Target, an esterase from Listeria fleischmannii: MGDSAGGAVAMSFIQFLKQEKLTLPQKVVGISPFMNFCLDNPAIYEVEKRDNVVGTTALREIRSWYANGRDYTDSLVSPFFGDYTGILEILLVSSTRDITNPDTHLFAEKGLPNLTYYEAGELPHIYPLFEIPEAEEARELIFSFLKRS

Starting minibinder: GYTVEESIERDDDPVVLSGEVYDDDGNLLIRIVRYEDADEDDVSIDYERYRDDDGDTWLRFRFTTDDGTEEYNLRIN

Predicted complex (target, then binder):
């Protein structure tokens, strides 16, 4: 499980495990994950007008450090381009006042079997970690997902 | 109040189960989408309203598949 850039790490770690032919985890959770560091989805910039937590300026600095010279389309950098066959269950939690939302939404629309996509309206980046009622609901969903067999 | 929309779609494979909740102004409160490798005849969506001990009003979605039922609880007050 990971949030924000940690969500990118969690999802991209799957690609590393597949490349190394190692055992894959049964479940993956991404909370407001950075799915695509290309930042080429035009919807990001419309959301940026409403996002008070993350902006593209900061995200461009983060992606440069995170990619460390790799191409942004590399699945070890941008999980959007990865292969998730063999993962039993994926949970993605997203919110619409978040510049990470447009690509997370597009990723969910790929329709991977056993993917659950939970999207909250007009809540901020990584809201499940906040002390608000809606965050408690998201946290309960995440814990239930992780506990069930 | 609120408006609830639910659907089960066969857009090729897999089956798509959707639950969406909107406020009175039409703003999205929550969207839950489950992609399931199952026959559409083997899946269902239910929802109900209930109150907890503190008097808060909740909406509970149930997505049922061959593997069981997944519950999603949303406070709507």
């Amino acid at each position: 499980m990971g949030d924000s850039a940690g969500g990118a790490v969690a999802m991209s770690f799957i690609q590393f495990l597949k490349q190394e032919k190692l055992t894959l985890p049964q479940k993956v959770v991404g909370i407001s994950p950075f799915m695509n560091f290309c930042l080429d989805n035009p919807a990001i910039y419309e959301v940026e007008k409403r996002d008070n937590v993350v902006g593209t300026t900061a995200l461009r600095e983060i992606r440069s450090w995170y990619a460390n010279g790799r191409d942004y389309t590399d699945s070890l950098v941008s999980p959007f381009f990865g292969d998730y066959t063999g993962i039993l269950e994926i949970l993605l939690v997203s919110s619409t006042r978040d510049i990470t939302n447009p690509d997370t939404h597009l990723f969910a629309e790929k329709g991977l079997p056993n993917l659950t996509y939970y999207e909250a309206g007009e809540l901020p980046h990584i809201y499940p970690l906040f002390e608000i009622p809606e965050a408690e609901e998201a946290r309960e969903l995440i814990f239930s997902f992780l506990k069930r067999s | 109040g609120y408006t609830v929309e639910e659907s089960i779609e066969r857009d090729d494979d897999p089956v798509v189960l959707s639950g969406e909740v909107y406020d009175d102004d039409g703003n999205l409160l929550i969207r839950i989408v489950r992609y399931e490798d199952a026959d559409e005849d083997d899946v269902s969506i239910d929802y109900e309203r209930y109150r907890d001990d503190d008097g808060d009003t909740w909406l509970r979605f149930r997505f049922t598949t061959d593997d069981g039922t997944e519950e999603y609880n949303l406070r709507i007050n």

The structures and binding effects described here may be plausible, but all were computed and none was measured.

## Step 1: positions 30 and 33

Mutating I to R at position 30 and V to I at position 33, both in the binder's third strand, was predicted to boost binding. R30 still lay against the target's Y118 and A120, but added a hydrogen bond to Y118 and a salt bridge with E137. Arginine's long stem and charged tip suit such a mix of nonpolar and acidic neighbours. I33 kept its backbone hydrogen bonding with the target's Y117 and now also packed against it. Nearby, binder R31 gained contact with target H105, and binder R34 with target N114. The pair became the running best.

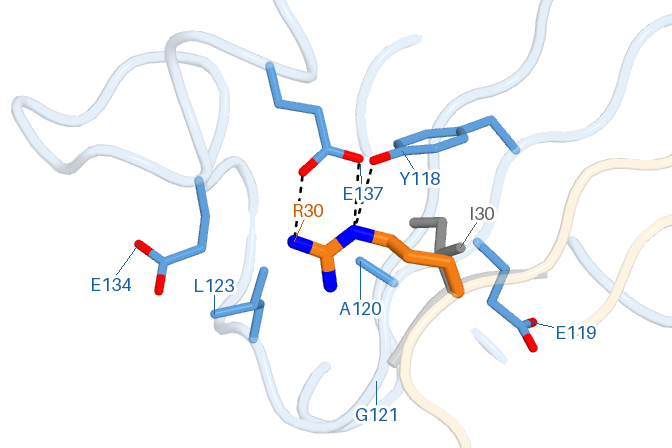
I to R at position 30 near target Y118, A120 and E137, with the old side chain gray, the new one orange and the target's residues blue. Throughout, dashed lines are the polar contacts of just the one model drawn; the description keeps to bonds found in a majority of the models.

## Step 2: positions 4 and 70

With V to I at position 4 and E to R at position 70, predicted affinity decreased sharply. No reliable binding pose emerged. Binder V4, in the first strand, had made no consistent target contact, while E70, in the sixth, had formed a salt bridge with the target's R148. Replacing that attraction with like charges was one possible cause, but the mutations were not separated. Both were dropped.

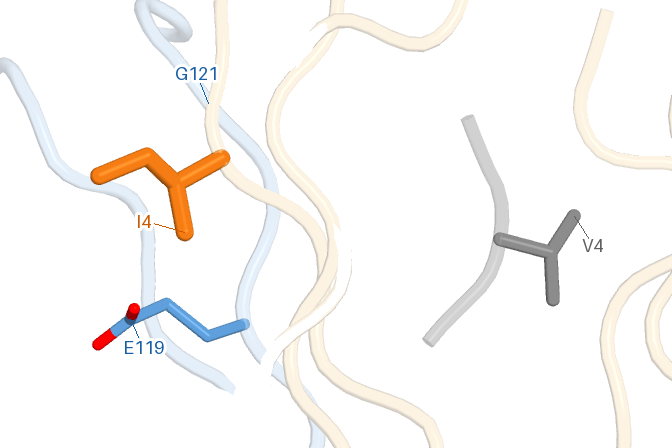
V to I at position 4, overlaid on the earlier pose, with target E119 and G121.

## Step 3: positions 32 and 36

Changing I to E at position 32 and E to F at position 36 sent computed binding far down. In the third strand, binder I32 had rested against the target's Y118. E32 touched both Y118 and T116, but probably paid a price for placing a charge where a hydrocarbon had been. Position 36 only grazed target N114 before and after. Binder R34 also lost contacts with N114, and W58 with target E137. The running best stood.

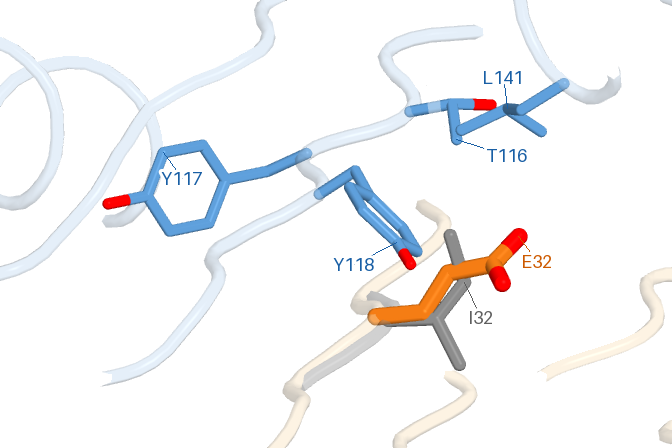
I to E at position 32, with target T116, Y117, Y118 and L141.

## Step 4: positions 51 and 74

The variant with R to Y at position 51 and L to R at position 74 badly underperformed in silico and was discarded. It could not be placed on the target with confidence. Binder R51, in the fourth strand, had no lasting target contact, but L74, in the sixth, had leaned on the target's Y118. A charged group may have fitted that aromatic contact poorly, although an effect of Y51 on the binder's fold could not be excluded.

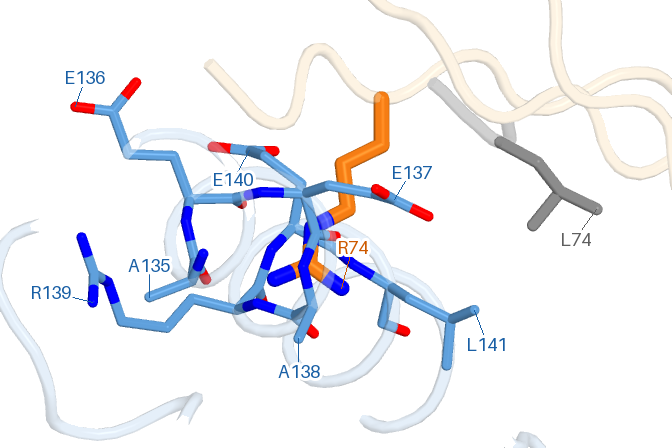
L to R at position 74, overlaid on the earlier pose, with target residues A135 through L141.

## Step 5: positions 37 and 70

Together, D to E at position 37 and E to R at position 70 were expected to enhance affinity. The binder's loop residue D37 had only brushed the target's P113 and N114, whereas the longer E37 settled against P113. R70 exchanged the salt bridge with target R148 for one with target E89, staying against R148 despite their like charges. Both mutations entered the running best. R70 was evidently acceptable here, so the result of step 2 may have come from I4 or from the different residue at position 37.

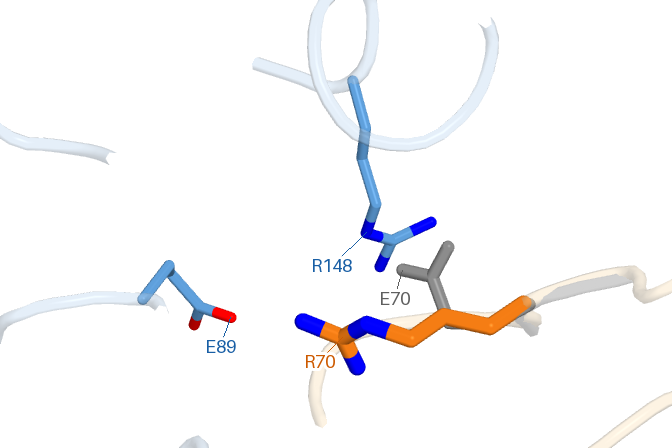
E to R at position 70, with target E89 and R148.

## Step 6: positions 29 and 70

Computed binding went down with L to V at position 29 and R to Y at position 70. Binder V29, in the third strand, preserved the backbone hydrogen bond to the target's G121. Y70 still lay against target R148 and removed the charge repulsion, but could not form the salt bridge with E89. Binder R34 also lost its hydrogen bond to the backbone of target N114. These polar losses plausibly outweighed the relief, and neither mutation was kept.

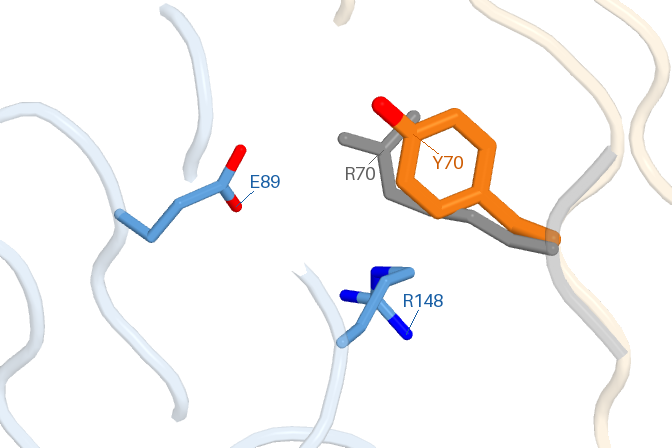
R to Y at position 70, with target E89 and R148.

## Step 7: positions 34 and 72

Replacing R with W at position 34 and Y with F at position 72 was predicted to diminish binding. In the running best, third-strand R34 formed a salt bridge with the target's E89 and hydrogen bonds to N114 and T116. W34 gave these up and merely skimmed target L115 and T116. In the binder's sixth strand, F72 met target T116 and L141 just as tyrosine had, making the lost arginine the likelier cause. The pair was set aside.

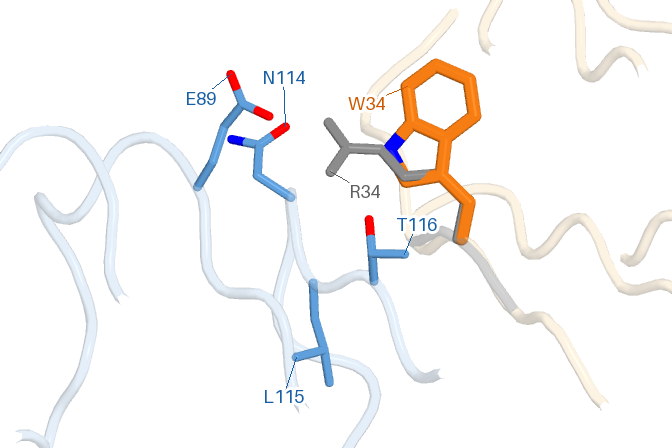
R to W at position 34, with target E89, N114, L115 and T116.

## Step 8: positions 32 and 67

Predicted affinity decreased steeply after mutating I to E at position 32 and D to Q at position 67. The complex had no dependable pose, and the running best was retained. Binder I32 had contacted the target's Y118, while the loop residue D67 had hydrogen-bonded to target R148 through its backbone, which glutamine could in principle also do. The echo of step 3 suggested that a charge at position 32 was poorly tolerated.

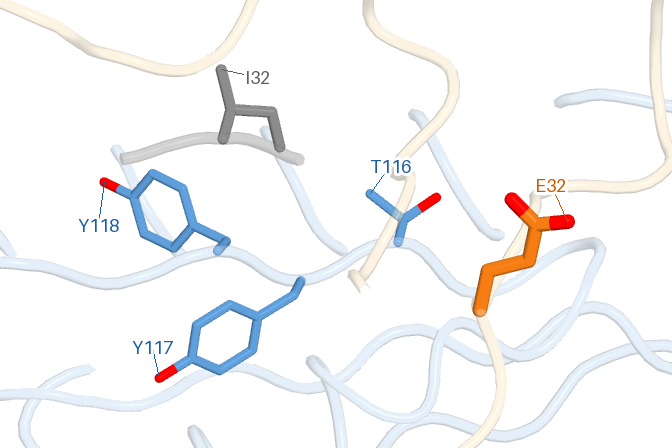
I to E at position 32, overlaid on the earlier pose, with target T116, Y117 and Y118.

## Step 9: positions 16 and 33

Mutating V to S at position 16 and I to V at position 33 left computed binding essentially unchanged. Binder position 16, in the second strand, had no persistent target contact either way. V33 lost the side-chain packing against the target's Y117 but kept the backbone hydrogen bonding. Since this reversal cost little, R30 probably supplied most of the gain in step 1. The running best kept V16 and I33.

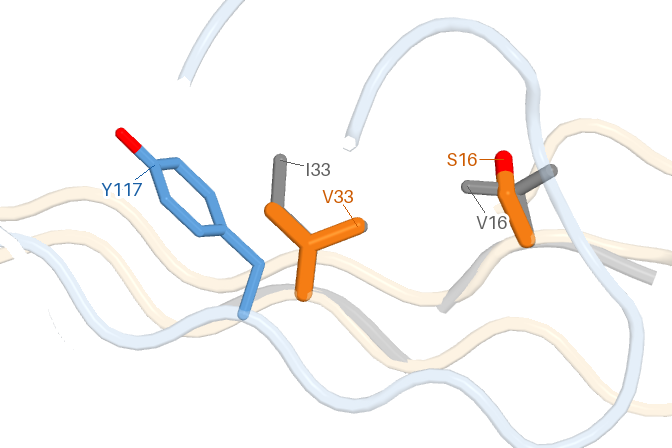
I to V at position 33 and V to S at position 16, with target Y117.

## Step 10: positions 31 and 34

R to M at position 31, combined with R to F at position 34, was expected to reduce affinity greatly. The binder adopted a different pose. Its R31 had touched the target's H105 and held E119 through both backbone hydrogen bonding and a salt bridge. M31 instead paired with the backbone of target L115 and Y117, while F34 left the E89 and N114 site for target E119 and G121. The arginines may have helped fix how the strands aligned. The variant was not carried forward.

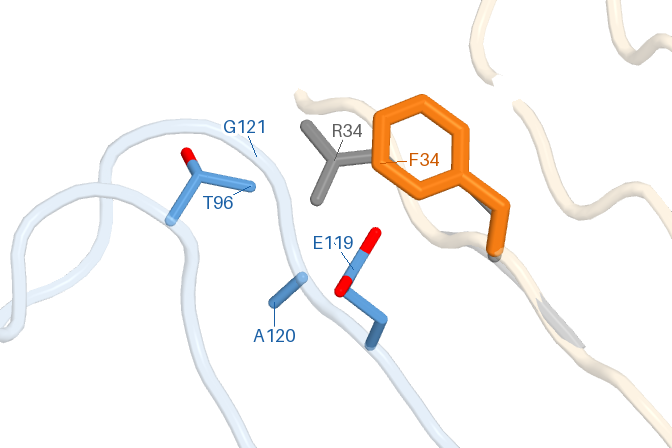
R to F at position 34, with the old binder overlaid on the new pose, near target T96, E119, A120 and G121.

## Step 11: positions 29 and 34

With L to G at position 29 and R to K at position 34, the design underperformed in silico by a wide margin. No trustworthy pose was found, and it was dropped. Glycine's flexibility may have loosened the binder strand where it paired with the target's G121. Lysine kept the positive charge but lacks arginine's broad, branched tip, so it may not have engaged target E89, N114 and T116 at once.

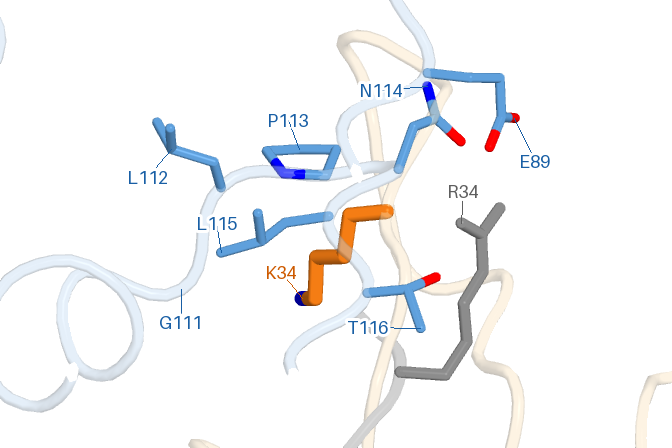
R to K at position 34, overlaid on the earlier pose, with target E89, N114 and T116.

## Step 12: positions 31 and 70

Mutating R to A at position 31 and R to E at position 70 was predicted to diminish binding severely. The pose shifted. Binder A31 hydrogen-bonded through its backbone to target Y117 and E119 and touched Y118, but the E119 salt bridge and H105 contact were gone. E70 did not regain its original bridge to target R148, ending up near the like-charged E122 instead. Both R70's and R34's bridges to target E89 disappeared. Because the starting design had accommodated E70, losing R31 was the more likely trigger. The running best remained.

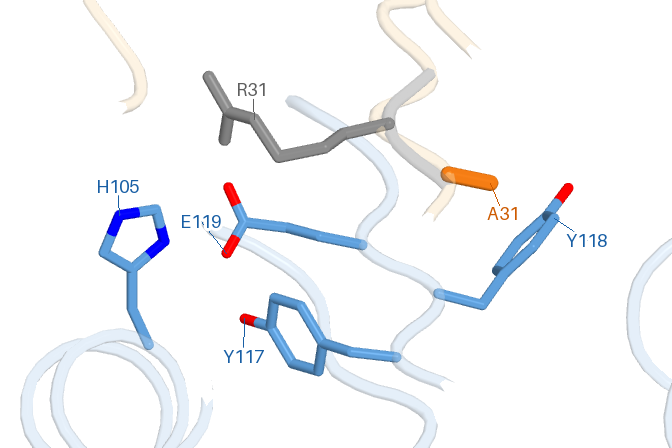
R to A at position 31, with target H105, Y117, Y118 and E119.

## Step 13: positions 28 and 75

Computed binding went down markedly with L to K at position 28 and R to E at position 75. The variant's placement was uncertain, and it was discarded. The binder's loop residue L28 had rested on the target's E119. R75, in the sixth strand, had formed a salt bridge with target E134 and a backbone hydrogen bond to E137. A glutamate facing that acidic helix would probably be repelled, though K28 may have contributed too.

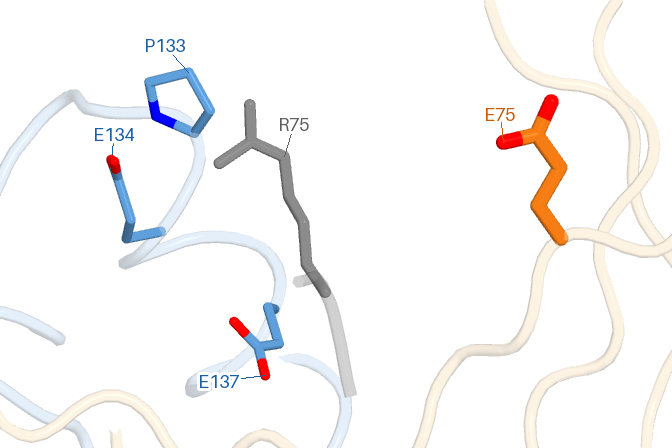
R to E at position 75, overlaid on the earlier pose, with target P133, E134 and E137.

## Step 14: positions 30 and 32

After R to H at position 30 and I to T at position 32, predicted affinity decreased substantially. No convincing pose remained, so neither mutation was adopted. Both binder residues had contacted the target's Y118. Histidine, shorter and mostly uncharged, was unlikely to reproduce R30's salt bridge with target E137, and threonine offered less nonpolar surface than I32. Either change or both could have been responsible.

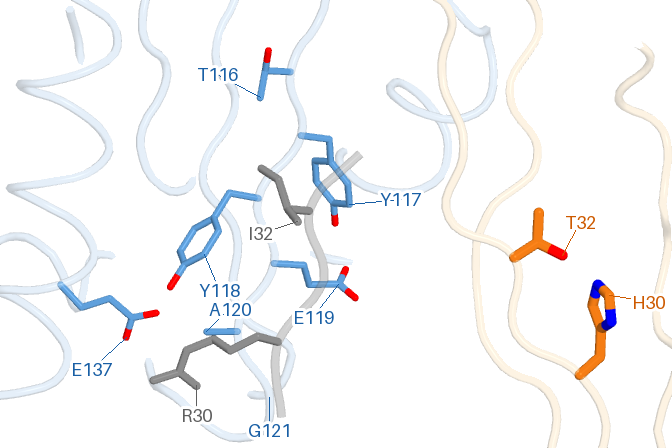
R to H at position 30 and I to T at position 32, overlaid on the earlier pose, with target Y118, A120 and E137.

## Step 15: positions 14 and 58

The variant with P to V at position 14 and W to T at position 58 performed about as well in silico as the running best, which stayed in place. The binder's loop residue P14 had touched the target's G111 and P113, and V14 retained only P113. In the fifth strand, T58 gave up tryptophan's contact with target E137, and binder R75 stopped packing against E137 as well. These contacts appeared to contribute little.

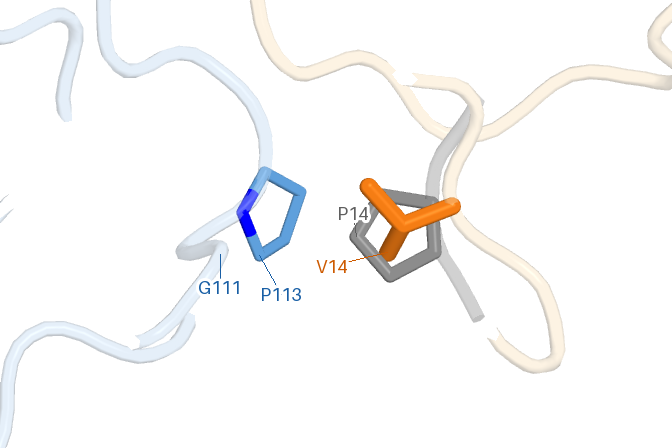
P to V at position 14, with target G111 and P113.

## Step 16: positions 29 and 35

L to I at position 29 and Y to K at position 35 were together expected to reduce affinity heavily. The prediction settled on no clear pose, and the pair was dropped. In the third strand, binder Y35 had nestled against the target's A108, G111 and L115, hydrogen-bonding to the backbones of A108, N114 and L115. A flexible, charged lysine would probably fill that largely nonpolar site poorly. The effect of I29, at the pairing with target G121, was not isolated.

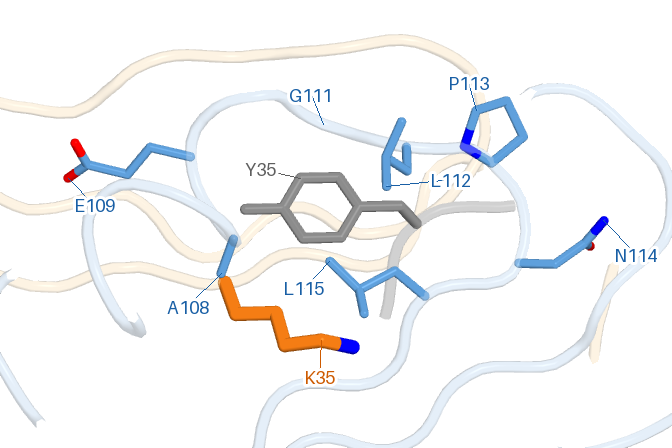
Y to K at position 35, overlaid on the earlier pose, with target A108, G111, N114 and L115.

## Step 17: positions 30 and 31

Changing R to E at position 30 and R to L at position 31 drove computed binding far down. The model gave no credible pose, and the running best was unchanged. The mutations removed the binder's salt bridges to the target's E137 and E119, and E30 would have brought a negative charge near E137. The starting design had tolerated a nonpolar residue at position 30, whereas every variant lacking R31 fared much worse.

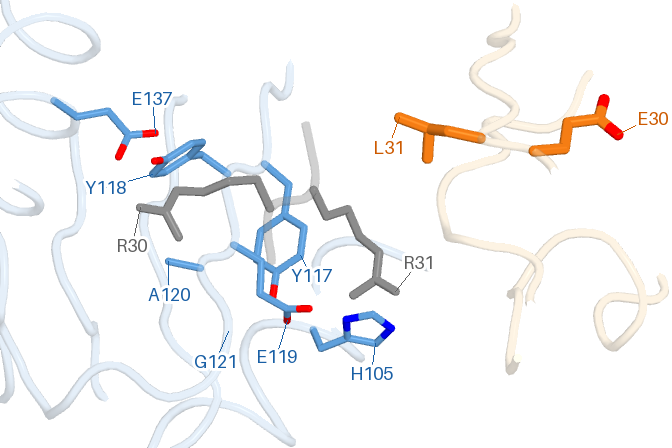
R to E at position 30 and R to L at position 31, overlaid on the earlier pose, with target H105, Y118, E119 and E137.

## Step 18: positions 32 and 37

With I to V at position 32 and E to R at position 37, predicted affinity decreased drastically. The binding pose was unresolved, and the variant was not kept. Binder V32 had slightly less bulk to offer the target's Y118, and R37 reversed the charge of the loop residue beside target P113. The earlier contacts did not readily explain so large a loss.

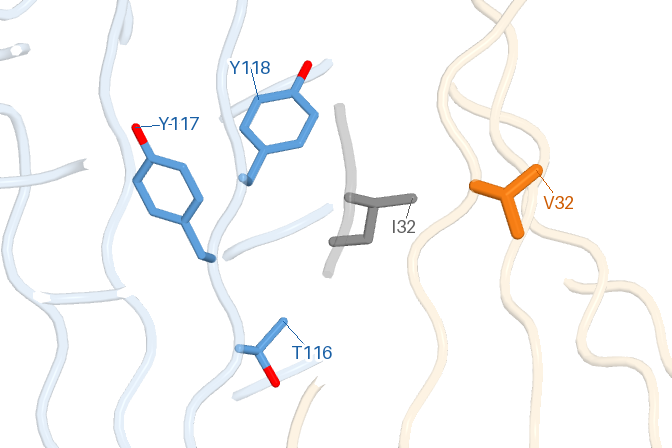
I to V at position 32, overlaid on the earlier pose, with target T116, Y117 and Y118.

## What the predictions favor

The overall best design came from step 5 and carried I to R at position 30, V to I at position 33, D to E at position 37 and E to R at position 70. It far outperformed the starting design in silico, with a confidently predicted interface.

Final sequence: GYTVEESIERDDDPVVLSGEVYDDDGNLLRRIIRYEEADEDDVSIDYERYRDDDGDTWLRFRFTTDDGTREYNLRIN

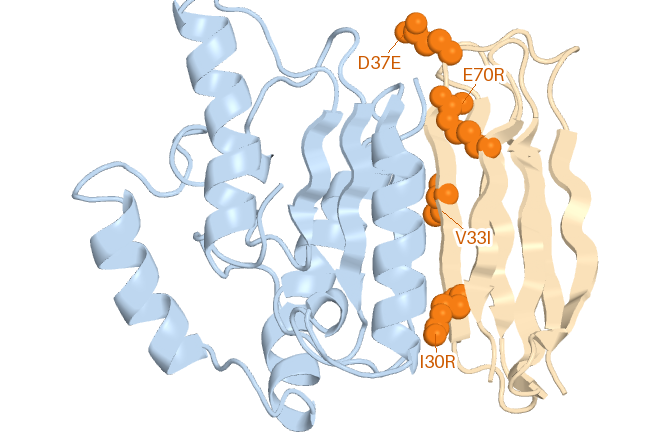
The whole final complex, with the target pale blue, the binder pale orange and the side chains that differ from the start as orange spheres.

The predictions favor a binder strand, positions 29 to 35, whose backbone pairs with the target from N114 to G121. Around it they favor arginines facing the target's glutamates: R30 toward E137, R31 toward E119, R34 and R70 toward E89, and R75 toward E134. They also favor nonpolar I32 and L74 against target Y118, and an aromatic Y35 beside target A108, G111 and L115. Binder positions 14, 16, 33 and 58 appear more forgiving.

Mutations were always tested in pairs, so single-position preferences remain inferences. With that caveat, the predictions argue against replacing binder R31 or R34, putting acids at positions 30 or 75, making position 32 smaller or polar, and introducing charge at positions 35 or 74.